The target was DifB, a protein from Pseudomonadota.

Target sequence: MSATVKLKHALAKELRKAALAFPETVEDFPWGHNAFKVAGKKAFLFMGEDEKGGWSASMKLPFRNDEALAVKGAQRTEYGLGRAGWITFRFTAKAKPPMPKLIDYLDESWRAVAPKKLSAAFAPPAVPKRRKAT

Starting nanobody (VHH) binder, numbered sequentially along the chain: EVQLQESGGGLVQAGGSLRLSCAASGRTSSIAAMGWFRQAPGKEREFVAEIEWSGGRTYYADSVKGRFTISRDNAKNTVYLQMNSLKPEDTAVYYCAAINPLFPGESYWGQGTQVTVSS

In silico complex, binder last:
């Protein structure tokens, strides 16, 4: 079997598609899961699925860390990465997370790790404005 | 599929210094972060320091901040822990870990290296 991992969940695929749209993004497969790296080596998104059809994503949110914790299924990433502003989102198979918000967060994560010259040349993707979660 | 080997532990007087090393081999291109943890007799393993694998930010437990420095040599796939101003309460087995940010239970661990700080 190839080392590649295909995500099965439709919403995980949607987030993966958004991640791959960022400049100089390469996918890698640590621990049998998915990682998305910019400029050769800096990951801005980790994703994985469990055997019950749930899925998880971890990303770096230095500015909207506290806001992101209000999303159902969000927690600080464990250990030092959590102190660095990384958030892990855990979703059950039937969960309906706010995908426009997650994609907006993904832009923050990419910009937090990308070289400044690269990110300054790239306009953010269009993302609908979000209300506070109810 | 990642192997970790710690070295540099030993006996040192209080106020002294030690430098721990952790060499990573195997599929190291997939490591998100590496860290150091320690376990004293009768206590739970506790976080000490962590560095983002890509040479990114470093993070420390409050008990070691200002005294310990974690660093990385990308060419050698090696992470270091410089331990200064050592205290008897730093006595523990020190473990290197390659952290899985999604599923921490899937992290890789070394066998540990003993650090003993005499009073």
């Amino acid at each position: 079997m190839s080392a590649t991992v295909k995500l099965k969940h439709a919403l995980a695929k949607e987030l993966r598609k958004a991640a791959l749209a960022f400049p100089e993004t390469v996918e890698d497969f640590p621990w049998g899961h998915n990682a998305f790296k910019v400029a050769g080596k800096k990951a801005f998104l980790f994703m994985g699925e469990d055997e019950k059809g749930g899925w998880s994503a971890s990303m770096k949110l230095p500015f909207r860390n506290d806001e992101a914790l209000a999303v159902k299924g969000a927690q600080r990433t464990e250990y030092g990465l959590g102190r660095a502003g990384w958030i892990t989102f855990r979703f059950t198979a039937k969960a309906k997370p706010p995908m426009p918000k997650l994609i907006d967060y993904l832009d923050e994560s990419w910009r937090a790790v990308a070289p400044k010259k690269l990110s300054a040349a790239f306009a953010p993707p269009a993302v609908p404005k979000r209300r506070k979660a109810t | 599929e990642v192997q970790l080997q710690e070295s540099g532990g030993g006996l040192v007087q209080a106020g002294g210094s030690l430098r721990l090393s952790c060499a990573a081999s195997g599929r190291t291109s997939s490591i998100a972060a590496m860290g150091w943890f320690r376990q004293a007799p009768g206590k739970e393993r506790e976080f000490v320091a962590e560095i983002e694998w890509s040479g990114g930010r470093t993070y420390y437990a409050d008990s070691v901040k200002g005294r310990f420095t974690i660093s990385r040599d990308n060419a050698k796939n090696t992470v270091y822990l410089q331990m200064n101003s050592l205290k008897p309460e730093d006595t523990a087995v020190y473990y290197c870990a390659a952290i899985n940010p999604l599923f921490p239970g899937e992290s890789y661990w070394g066998q540990g290296t003993q650090v003993t700080v005499s009073s």

All structures and effects reported here were predicted by modelling and have not been verified experimentally.

## Variant Y108M

The starting design served as the template, the running best against which each variant was compared. Its Y108, in CDR3, lay against target W31. Here Y108M kept predicted binding roughly steady, and it was not adopted. Methionine still touched W31, suggesting that an aromatic ring was not essential. Elsewhere, binder F47 lost contact with target R83.

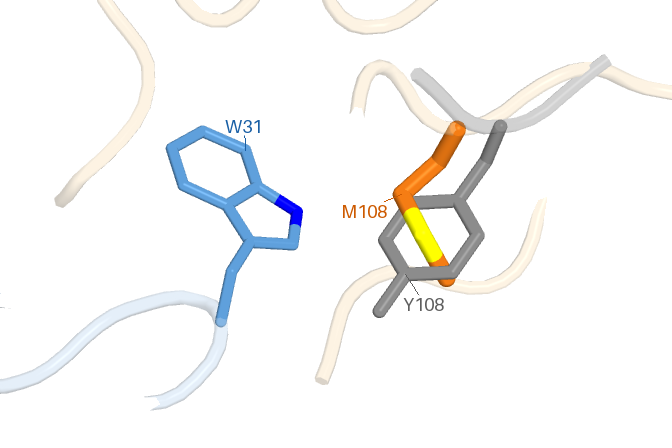
Y108M beside target W31, with the old side chain in gray, the new one in orange and the target in blue. Only one of the repeated predictions is pictured each time, with dashes for its possible hydrogen bonds; the text counts only contacts that most of the models share.

## Variant S54R/P104K

Binder S54 (CDR2) touched target K42, and binder P104 (CDR3) touched target E78. With S54R/P104K, predicted engagement was severely impaired, and the template was kept. No reliable pose emerged. Arginine may have been repelled by the target lysines around K42, and removing proline may have loosened CDR3.

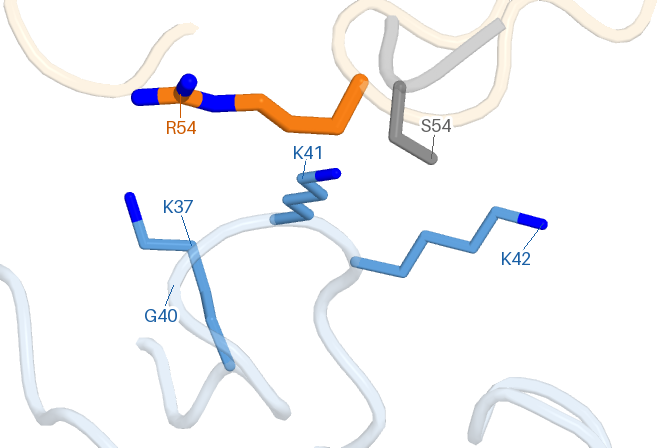
S54R with target K37, G40, K41 and K42.

## Variant R27P/Y59D

Binder R27 (CDR1) had no stable contact, while Y59 (CDR2) rested on target G80, R83 and A84. Overall, R27P/Y59D was a neutral change in the model and was not retained. Proline only grazed target D28. Aspartate kept the G80 and R83 contacts and formed a salt bridge with R83, perhaps offsetting the loss of the ring.

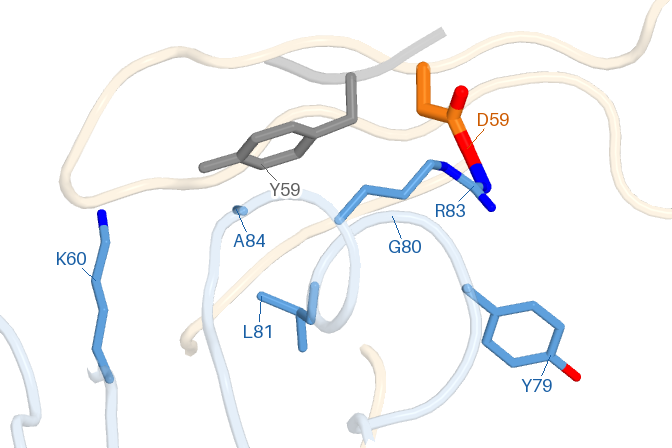
Y59D with target Y79, G80, L81, R83 and A84.

## Variant P101Y/P104D

In CDR3, binder P101 nestled against target W31, F46 and L81 and made a backbone hydrogen bond to target T88. Binder P104 touched target E78. Here P101Y/P104D sharply lowered predicted binding, and the pair was discarded. The complex could not be modelled with confidence. Removing both prolines probably disturbed the loop's shape, and tyrosine may also have been too large for its site.

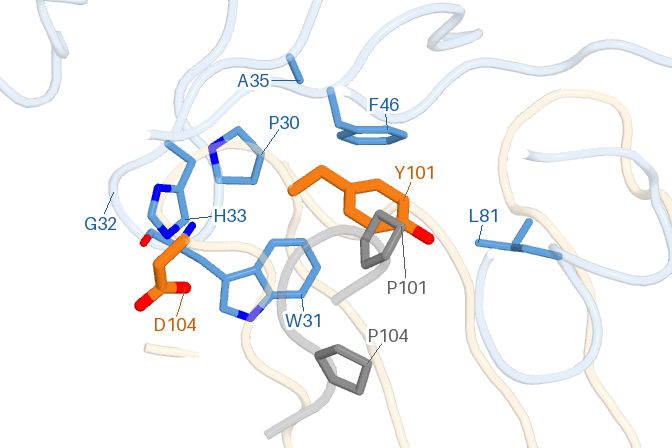
P101Y/P104D laid onto the template's pose, with target residues including W31, H33, F46 and L81.

## Variant S30D

Binder S30, in CDR1, contacted target P30. When the binder took on S30D, its modelled engagement was preserved, and the template stayed unchanged. Aspartate still touched P30 but sat near the like-charged target D28, which may have cancelled any attraction to nearby target K37.

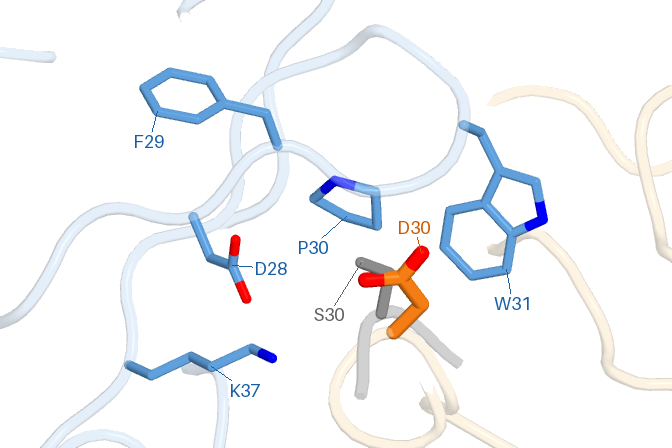
S30D with target D28, F29, P30, W31 and K37.

## Variant F103Y/G105S

In CDR3, binder F103 leaned on target H33, and G105 made no lasting contact. F103Y/G105S amounted to a neutral change in predicted binding and was set aside. Tyrosine kept the H33 contact, and serine found no steady partner. Neither added hydroxyl appeared to offer the target anything useful.

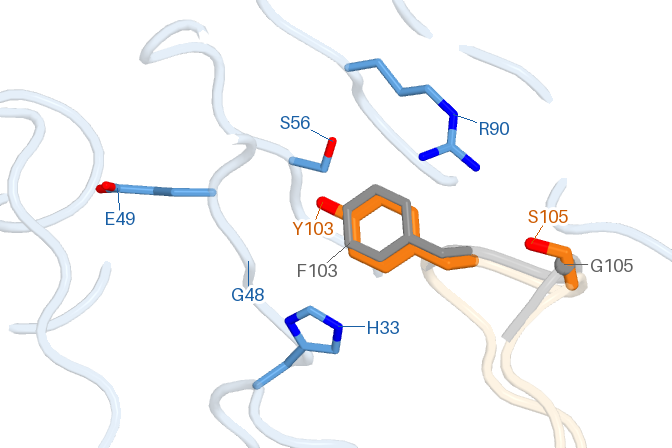
F103Y/G105S with target H33, G48, E49, S56 and R90.

## Variant E50L/N100W

Binder E50 (CDR2) hydrogen-bonded to the backbone of target G80 and L81, and binder N100 (CDR3) touched target W31. Here E50L/N100W greatly lowered computed binding, so the template remained. No dependable pose was obtained. Leucine's side chain cannot form hydrogen bonds, and tryptophan may have crowded W31, but the two effects could not be separated.

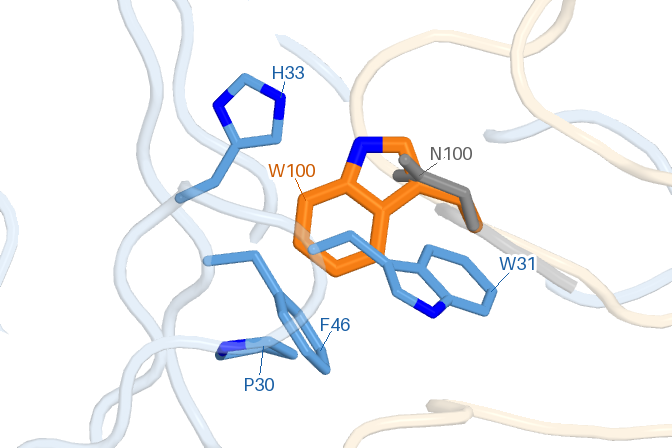
N100W with target P30, W31, H33 and F46.

## Variant N100F

Binder N100, the CDR3 residue against target W31, was replaced alone. With N100F, predicted engagement was impaired, and the replacement was dropped. Phenylalanine still touched W31, and binder V2 and I31 now reached it too, but binder P104 lost target E78. A bulky ring here may have distorted CDR3, consistent with the N100W-containing variant.

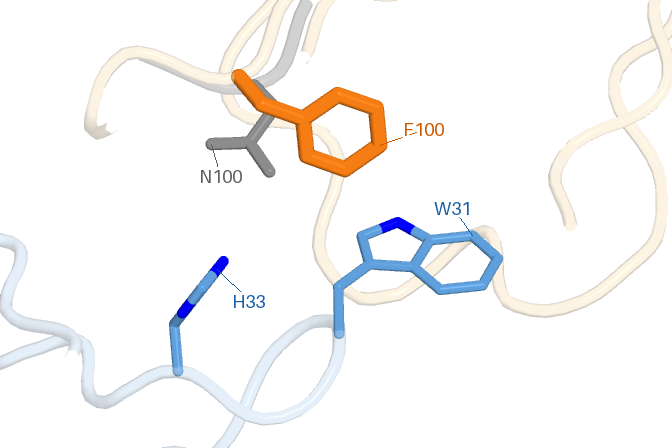
N100F with target W31 and H33.

## Variant S54D

Binder S54, in CDR2, lay against target K42. S54D registered as an improvement in predicted binding, and this variant became the template. Aspartate kept the same contact without forming a clear new bond. The likely benefit was a negative charge beside target K41 and K42, which would also fit the poor showing of the S54R-containing variant.

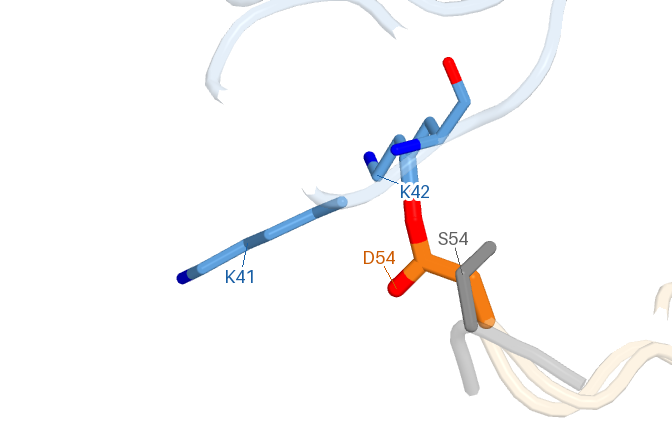
S54D with target K41 and K42.

## Variant S29D/S107A

Binder S29 (CDR1) only brushed target D28 and K37, and binder S107 (CDR3) had no stable contact. Here S29D/S107A strongly raised predicted binding, and both replacements entered the template. Aspartate formed a salt bridge with target K37 and lay against K41, while alanine just reached target W31. Binder S30 also gained a hydrogen bond to K37. Charge pairing with the lysine-rich patch was a plausible explanation, although neither replacement was tested alone.

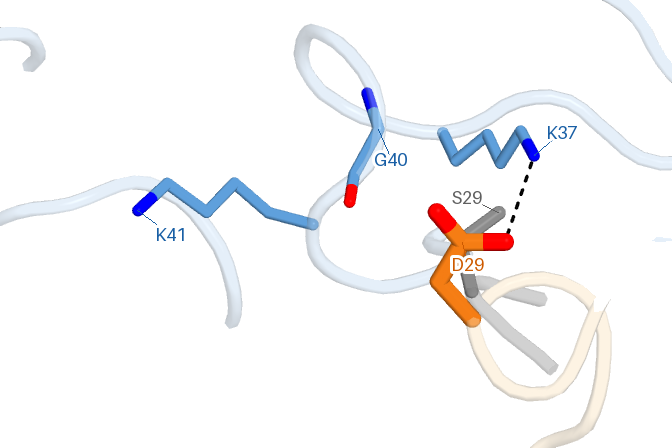
S29D with target K37, G40 and K41, the previous binder being laid onto the new pose.

## Variant D29W/Y59H

Binder D29 (CDR1) formed a salt bridge with target K37 and touched K41, while binder Y59 (CDR2) rested on target G80 and R83. With D29W/Y59H, modelled engagement was heavily impaired, and the template was retained. Tryptophan touched only K41, and binder S30 lost its hydrogen bond to K37. Histidine contacted target Y79 and G80 and hydrogen-bonded to R83. Since position 59 had earlier tolerated aspartate, the broken K37 network seemed the likelier cause.

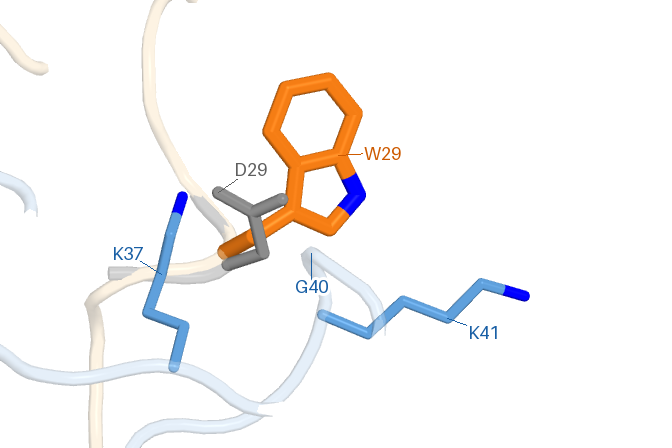
D29W with target K37, G40 and K41.

## Variant E50N/R57I

In CDR2, binder E50 hydrogen-bonded to the backbone of target G80 and L81, and binder R57 touched target A84. E50N/R57I gave an improvement in computed binding and became the template. Asparagine bonded to the backbone of target Y79 instead, and isoleucine covered both R83 and A84, although binder A32 and P101 lost target L81. The pair may have helped by keeping a polar backbone contact while removing a positive charge near R83.

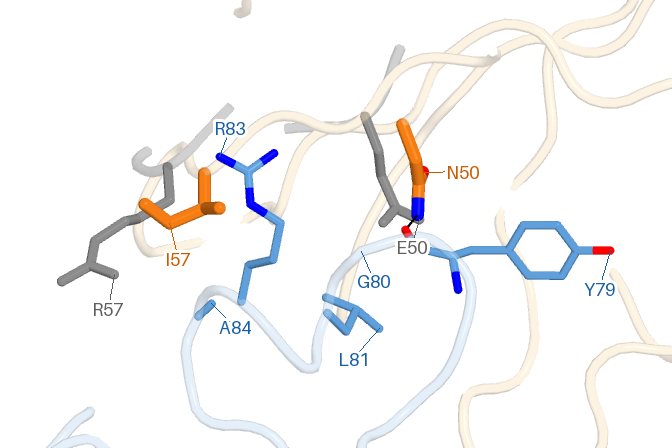
E50N/R57I with target Y79, G80, L81, R83 and A84.

## Variant T58Q/I99W

Binder T58 (CDR2) made a backbone hydrogen bond to target R83, and binder I99 (CDR3) lay against target Y79. Here T58Q/I99W markedly lowered predicted binding and was not carried forward. Glutamine held no steady contact, while tryptophan still touched Y79. In CDR1, binder D29, S30 and I31 lost packing against target K37, D28 and W31, respectively. The lost hydrogen bond or the added bulk may have unsettled the fit.

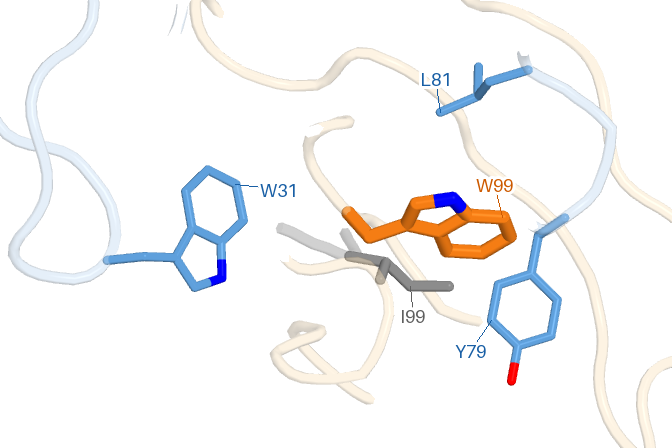
I99W with target W31, Y79 and L81.

## Variant T58E/Y108W

Binder T58 (CDR2) bonded through its backbone to target R83. Binder Y108 (CDR3) now rested on target P30 and W31 and hydrogen-bonded to the W31 backbone. With T58E/Y108W, predicted engagement was impaired, and the template stood. Glutamate made only marginal contact with R83 despite the opposite charge, and tryptophan kept the packing without the hydrogen bond. Losing either bond could have accounted for the decline.

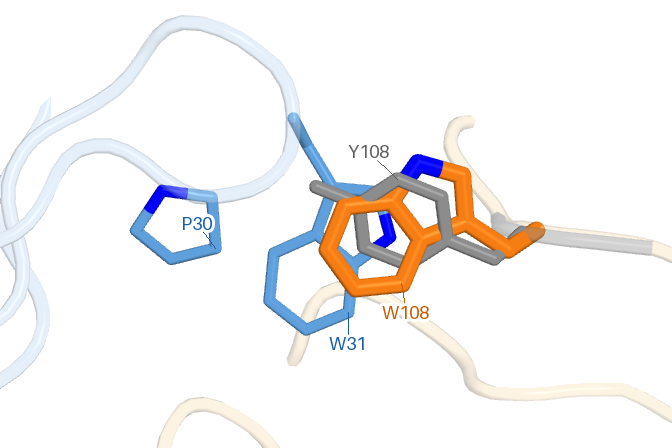
Y108W with target P30 and W31.

## Variant L102Y/E106I

In CDR3, binder L102 sat against target F46, M47, S56, A57 and S58, with a backbone hydrogen bond to R90. Binder E106 hydrogen-bonded to target H33. L102Y/E106I was a major setback in the model and was rejected. The pose shifted, with tyrosine leaving S56 to S58 and R90 and bonding to the backbone of target P30 and H33. Isoleucine touched target W31 and H33 without a hydrogen bond. Tyrosine was probably too large for the leucine site, though the lost E106 bond may have contributed.

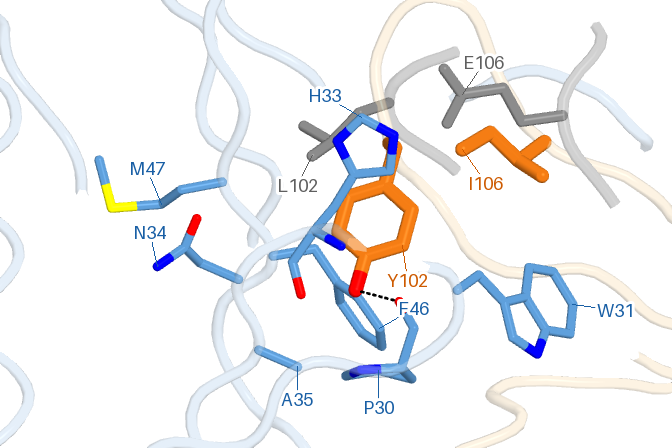
L102Y/E106I with target residues including P30, H33, N34, F46 and M47.

## Variant P101A/F103L

In CDR3, binder P101 contacted target W31 and F46 and bonded through its backbone to T88, while binder F103 touched target H33 and G48. Here P101A/F103L steeply lowered predicted binding, leaving the template in place. No trustworthy pose was found. Both variants lacking P101 behaved this way, suggesting that its rigid ring shaped the loop, although each carried a second replacement.

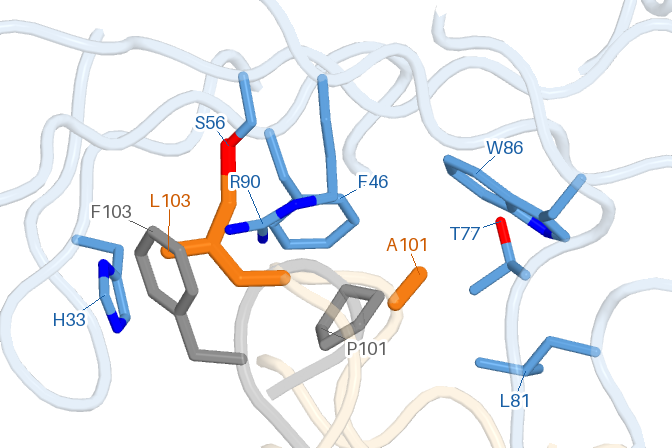
P101A/F103L with target residues including H33, F46, S56, L81 and W86.

## Variant I99N/L102V

In CDR3, binder I99 touched target Y79, and binder L102 occupied the site formed by target F46, M47 and S56 to S58. With I99N/L102V, computed engagement was preserved, and the template was not replaced. Asparagine still touched Y79. Valine lost S58 but kept the other contacts, including the backbone bond to target R90. Both positions appeared to tolerate a modest side chain.

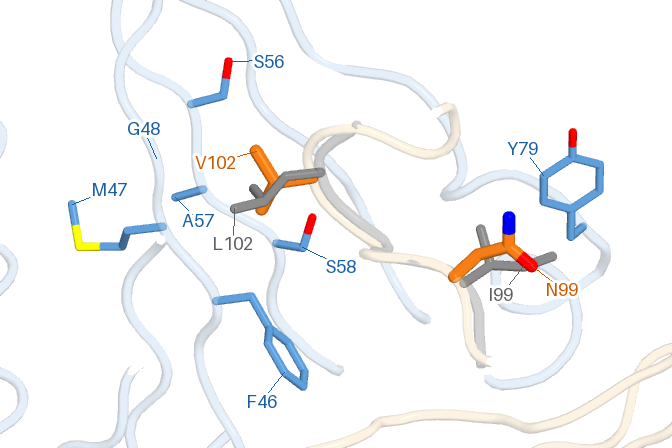
I99N/L102V with target F46, M47, S56, A57, S58 and Y79.

## Final design

The best design carried S29D/E50N/S54D/R57I/S107A. It was predicted to bind far better than the starting nanobody, with a confidently modelled interface.

Final sequence: EVQLQESGGGLVQAGGSLRLSCAASGRTDSIAAMGWFRQAPGKEREFVANIEWDGGITYYADSVKGRFTISRDNAKNTVYLQMNSLKPEDTAVYYCAAINPLFPGEAYWGQGTQVTVSS

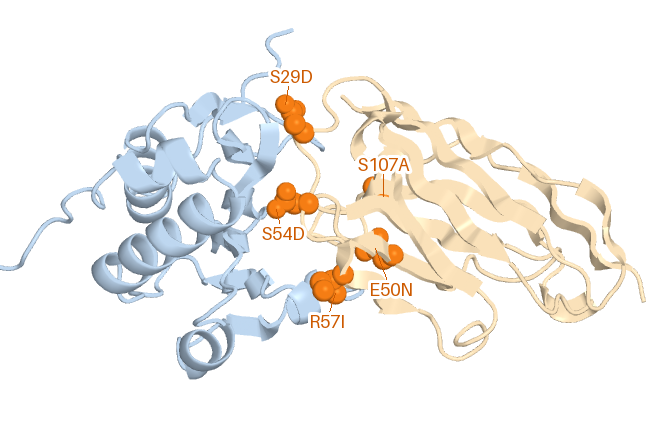
The final complex, with the target in pale blue, the binder in pale orange and the side chains that differ from the start as orange spheres.

## What the predictions favored

The predictions favored acidic residues facing the target's lysines. In the final model, binder D29 paired with target K37, binder D54 with K42 and K60, and binder E52 with K60. Only S54D was shown to help in isolation, and an aspartate at binder position 30, near target D28, brought no gain.

CDR3 covered the target's hydrophobic surface around W31 and F46. The models favored proline at binder position 101, a compact aliphatic residue at 102, and nothing bulky at 99 or 100. Phenylalanine or tyrosine suited position 103, and the hydrogen bonds from binder E106 and Y108 to target H33 and W31 seemed worth keeping.

Along target Y79 to A84, the preferred combination was a neutral polar residue at binder position 50, a hydrophobic one at 57 and threonine at 58, while 59 was more permissive.

Predicted binding fell in variants that put positive charge at binder position 54, removed the acid at 29, replaced P101, P104 or T58, or introduced large aromatic rings at positions 99 to 102. Most of these changes came in pairs, so their individual costs remained uncertain.